Sequence changes in a nanobody against an ester cyclase

The target is an ester cyclase from Chloroflexota: MSEENKALFRRFIDDIMKNKKIDVIDELMDANFIEHNPIQGVPPGIAGMKDLMGMFFAAFPDLDSTIDLLVAEGDLVAGRMTTTGTHTGDFMGIPATGKRVNFTETHIVRIANGKAVEHWGNQDDMAMMQQLGVIPEG

The starting nanobody, numbered sequentially along its chain like the target, is: EVQLVESGGGVVQPGRSLRLSCAASGFKLYQYIMHWVRQAPGKGLEWIGNIVPFNYKEYNPSLKSLVTISRDDSTNTLYLQMNSLRAEDTAIYYCARLNRGTFEYAYWGKGTLVTVSS

All structures, and the effects of each sequence change, are inferred from computational predictions rather than measured.

The interaction made by the Y30V, Y32R and F54L variant is predicted to lose strength against the starting baseline. In that baseline, binder Tyr30 lies along target Gly41 to Pro43, binder Tyr32 meets target Met92 and Gly93, and binder Phe54 occupies a largely nonpolar pocket that includes target Ile39, Met128 and Met129. Removing the rings probably costs packing.

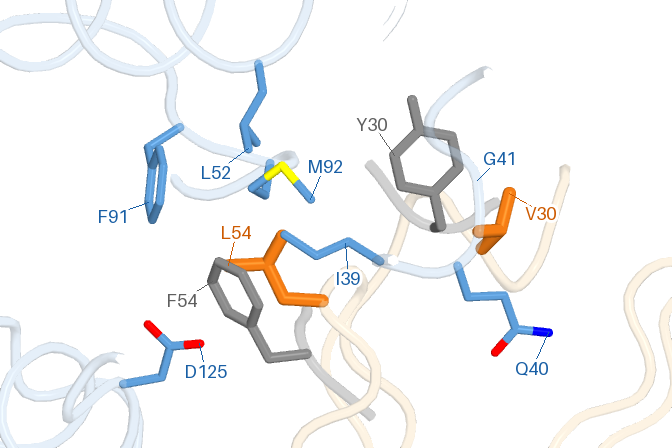
F54L and Y30V, with old side chains gray, new ones orange, and target residues, including Ile39, Gly41 and Phe91, blue. The close-ups each come from a single predicted structure, whose polar contacts are dashed; the text follows the consensus of the predictions, so the two can differ.

The binder is altered by Q31R and Y32F in its CDR1 loop, and its modelled grip loosens. Binder Gln31 originally rests on Met55 in a target helix. The variant cannot be placed reliably on the target, so contacts do not explain the loss.

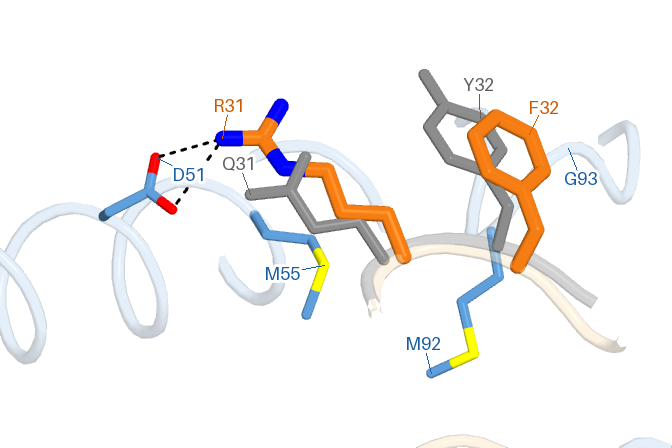
Q31R and Y32F with target Asp51, Met55, Met92 and Gly93.

In terms of predicted binding, Q31F with P53I is a step backward. Binder Pro53, in CDR2, sits against target Met92. Replacing it may relax a useful bend, though the bulkier ring near target Met55 could also be responsible.

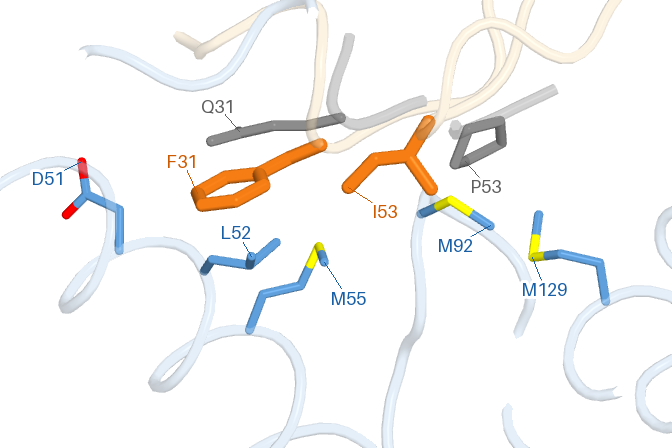
Q31F and P53I with target Met55, Met92 and Met129.

The expectation is that V52T with N55D weakens binding. Threonine brings a hydroxyl to where binder Val52 meets nonpolar target Val134, while aspartate adds charge where binder Asn55 grazes target Gln40. Either group may be costly to shield from water.

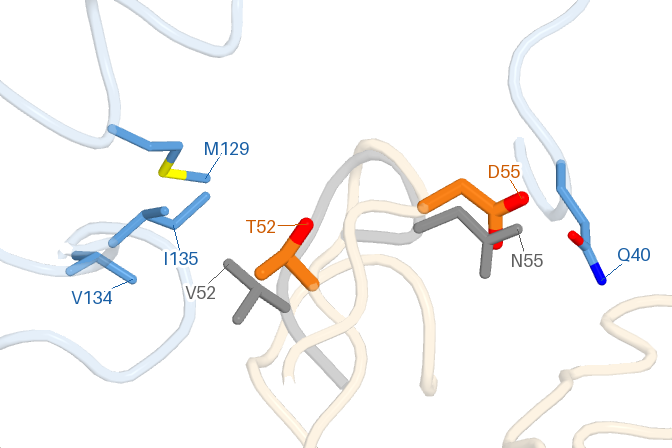
V52T and N55D with target Gln40 and Val134.

Computed affinity after I33F and Y56A is reduced. Binder Ile33 fits against target Ile94 and Val134, where phenylalanine may be too large. Alanine cannot reproduce binder Tyr56's packing against target Asp125 and Met126, or its hydrogen bond to the Met126 backbone.

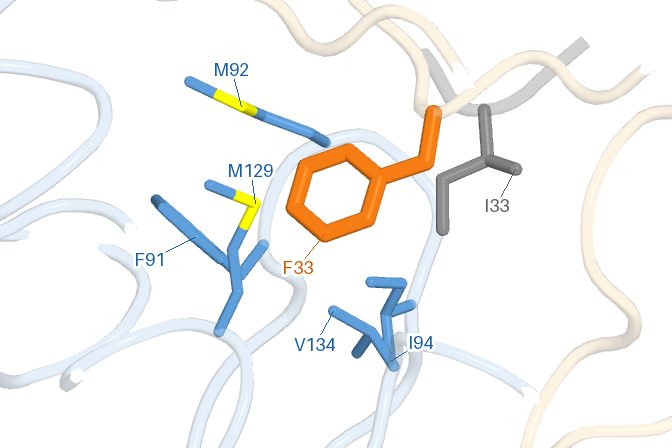
I33F with target Met92, Ile94 and Val134.

Q31R, Y32F and M34P are evaluated together, and the predicted effect on binding is strongly favorable. All three enter the baseline. Binder Arg31 keeps the contact with target Met55 and adds a salt bridge to Asp51 and a backbone hydrogen bond with Gly93. Binder Phe32 only brushes the target, while binder Pro53 gains target Ile94 and Met129.

Since Q31R and Y32F alone fare worse than the start, M34P makes the difference in this combination. Yet binder Pro34 has no lasting contact with the target. Proline restricts the backbone, so it may shape CDR1 in a way that lets its neighbors engage.

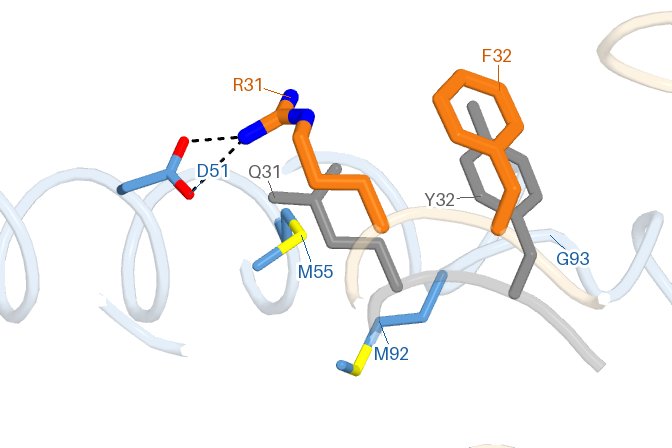
Q31R and Y32F with target Asp51, Met55, Met92 and Gly93.

The modelled interaction of the R31Y and F54Y variant loses much of the new baseline's strength. Tyrosine at binder position 31 cannot form the salt bridge to target Asp51, and at position 54 it brings a hydroxyl to a mostly oily pocket. Either could account for the drop.

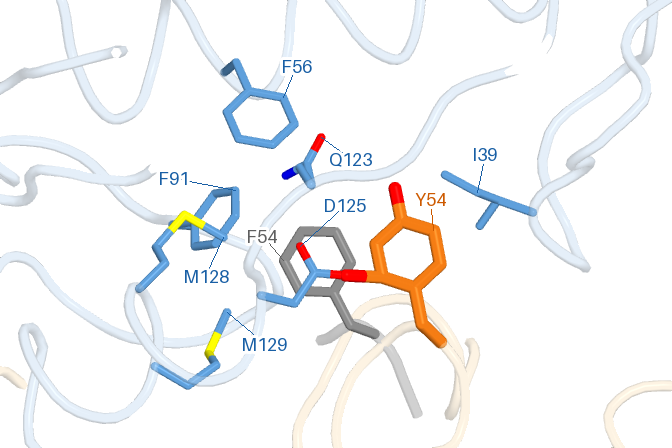
F54Y with target Ile39, Phe91, Asp125 and Met128.

With F54E and Y56F, the binder's predicted grip loosens greatly. Glutamate would put a negative charge among the target's methionines and beside Asp125. Phenylalanine keeps the ring of binder Tyr56 but lacks the hydroxyl that bonds to target Asp125 and the Met126 backbone.

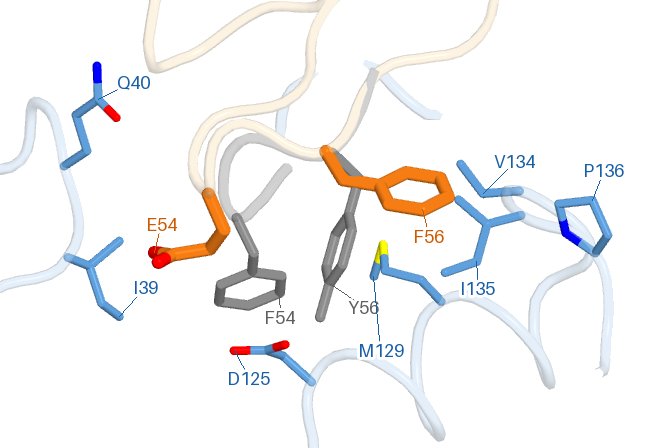
F54E and Y56F, laid onto the baseline's pose, with target Ile39, Asp125 and Met129.

For predicted binding, N55Y with G101K is a long step backward. In the baseline, binder Asn55 hydrogen-bonds to target Gln40, and binder Gly101, in CDR3, skims target Asp90 and Pro95. Both replacements are larger and may crowd these edges or distort their loops.

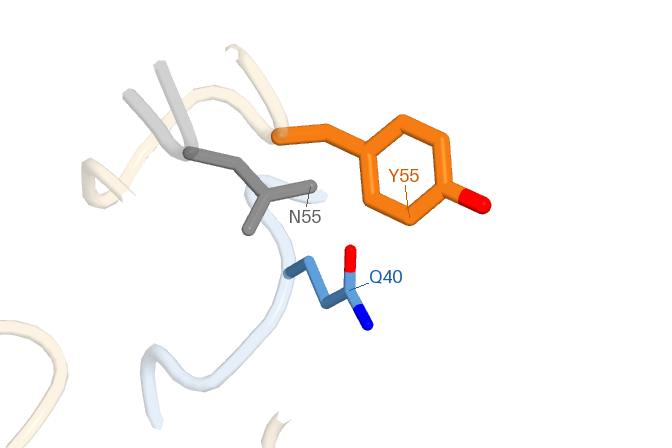
N55Y with target Gln40.

R31D with E58I is expected to weaken binding sharply. Binder Glu58 has only a glancing contact with target Val134 and Ile135, whereas Asp31 would face target Asp51 with a like charge. The charge reversal is a plausible cause, though this pair does not isolate it.

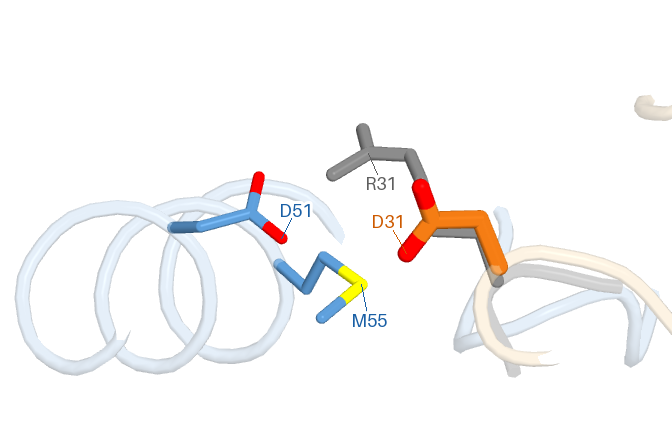
R31D, laid onto the baseline's pose, with target Asp51 and Met55.

Modelled affinity after F54R, Y56I and F103L is greatly reduced. Arginine brings charge to the nonpolar pocket, isoleucine gives up binder Tyr56's hydrogen bonds, and leucine removes the ring that binder Phe103 lays against target Pro95. Their shares of the loss cannot be separated.

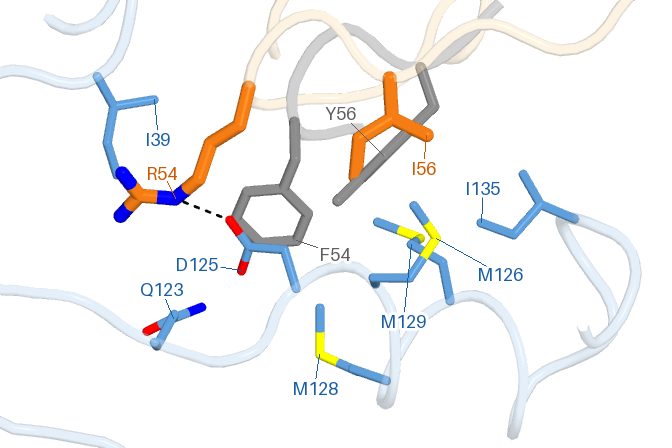
F54R and Y56I with target Ile39, Asp125, Met126 and Met129.

For Y30K, P53M and N55S together, the computed verdict on binding is strongly unfavorable. Baseline Tyr30 covers target Gly41 to Pro43 and Met55 and hydrogen-bonds to Asp51. Lysine might reach that acid but has no flat face to pack with. Methionine lacks proline's rigidity, and serine may fall short of target Gln40.

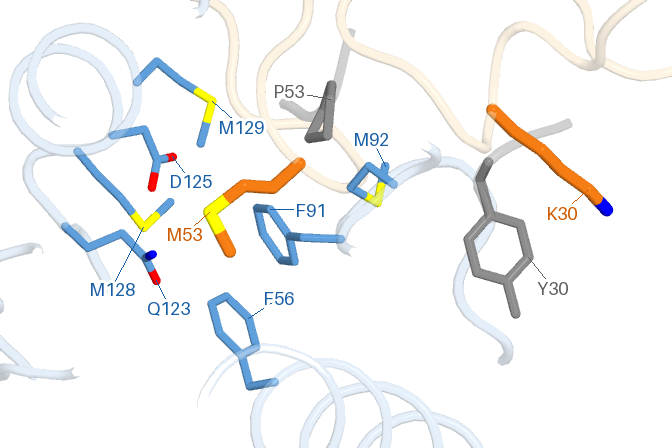
P53M and Y30K with target Phe91, Met92 and Met129.

The interaction made by the F54G variant is predicted to be far weaker than the baseline's. This single change removes the ring lodged among target Ile39, Phe91, Asp125, Met128 and Met129. It shows directly that the predictions depend on binder Phe54, probably because glycine leaves the pocket empty and the loop more flexible.

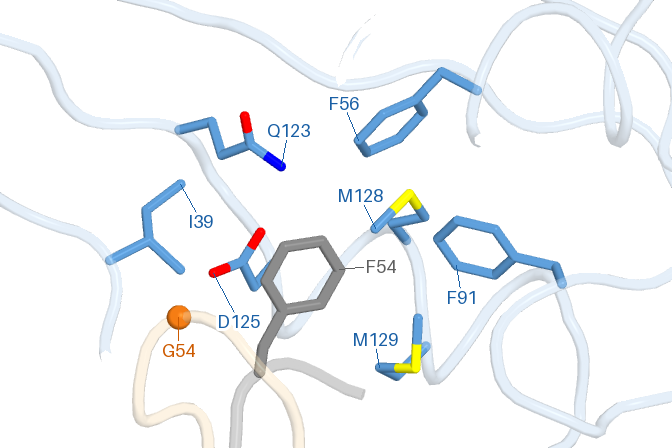
F54G with target Ile39, Phe91, Met128 and Met129.

The binder is altered by F54R and F103L, and its computed grip slackens greatly. Binder Tyr56 is intact this time, so keeping it does not rescue the pair. Even with target Asp125 nearby, arginine seems a poor substitute in the pocket, although losing the ring at target Pro95 may contribute.

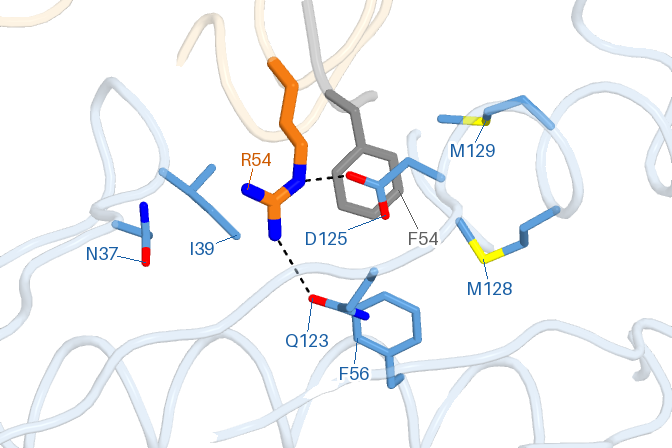
F54R with target Ile39, Gln123, Asp125 and Met128.

In terms of predicted binding, E58P with F103W is an improvement, and both join the baseline. Binder Trp103 spans target Ile94 as well as Pro95, binder Pro58 settles against target Ile135, and binder Leu98 now also reaches target Pro95. Broader nonpolar coverage is the likely benefit, but neither change can be credited alone.

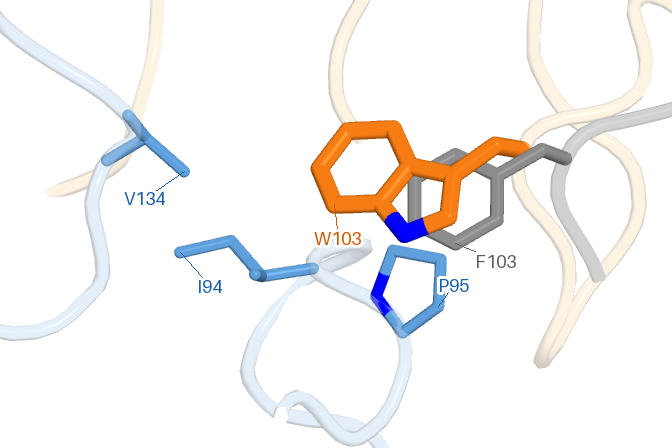
F103W with target Ile94, Pro95 and Val134.

The prediction is that V52L strengthens binding, and it is carried forward. Binder Leu52 touches target Val134 just as valine does, while the hydrogen bond from binder Asn55 to target Gln40 disappears. The longer side chain may fit more snugly, but the contacts do not explain the gain.

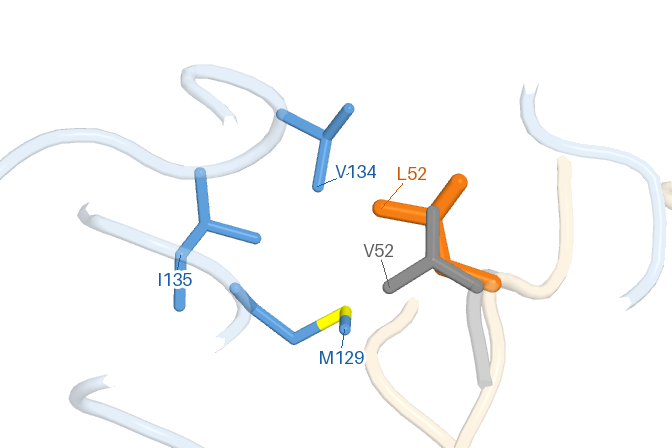
V52L with target Met129, Val134 and Ile135.

Expected affinity after R31S, L52G and R100A is much reduced. These changes remove the side chains that form salt bridges from binder Arg31 to target Asp51 and from binder Arg100 to target Asp90, along with the one covering target Val134. Any of these losses could matter.

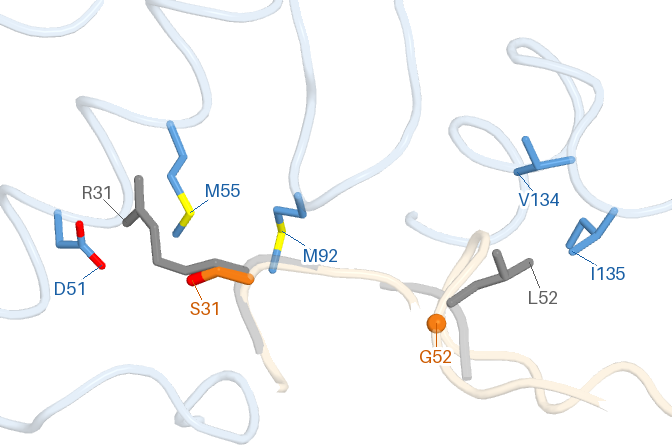
R31S and L52G, laid onto the baseline's pose, with target Asp51, Met55 and Val134.

The best design overall carries Q31R, Y32F, M34P, V52L, E58P and F103W. It ranks far above the start in predicted binding, and its interface is modelled with moderate confidence. Its sequence is: EVQLVESGGGVVQPGRSLRLSCAASGFKLYRFIPHWVRQAPGKGLEWIGNILPFNYKPYNPSLKSLVTISRDDSTNTLYLQMNSLRAEDTAIYYCARLNRGTWEYAYWGKGTLVTVSS

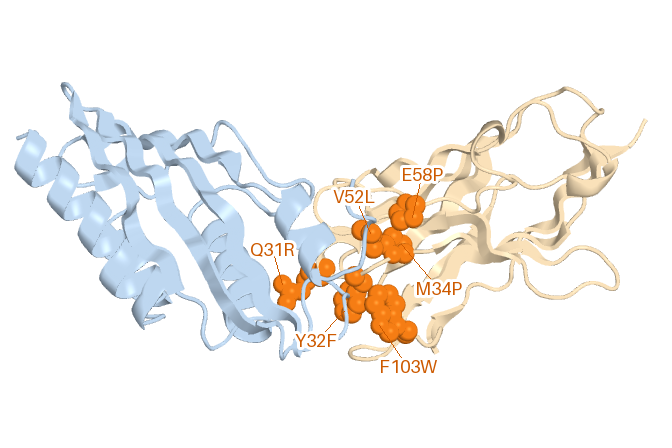
The final complex, with the target pale blue, the binder pale orange, and side chains that differ from the start as orange spheres.

Against this target, the predictions favor a nonpolar center with polar contacts around it. Binder Phe54 is the best-supported anchor, filling the pocket around target Ile39, Phe91, Met128 and Met129. Nearby, the favored binder has leucine at 52 against target Val134, with Ile33, Pro53 and Trp103 covering the target loop from Phe91 to Pro95. Its Tyr30 and Tyr56 combine ring packing with hydrogen bonds, its Arg31 and Arg100 pair with target Asp51 and Asp90, and its framework residues Arg71 and Asp73 hold target Gln40. Binder Pro34 appears to help indirectly, in the company of Arg31 and Phe32.

The predictions disfavor variants that shrink binder Phe54 or give it a hydroxyl or charge, replace Tyr30, Pro53 or Tyr56, or remove the salt-bridging arginines. Apart from F54G, those warnings come from combined changes, so they are less certain for any one position.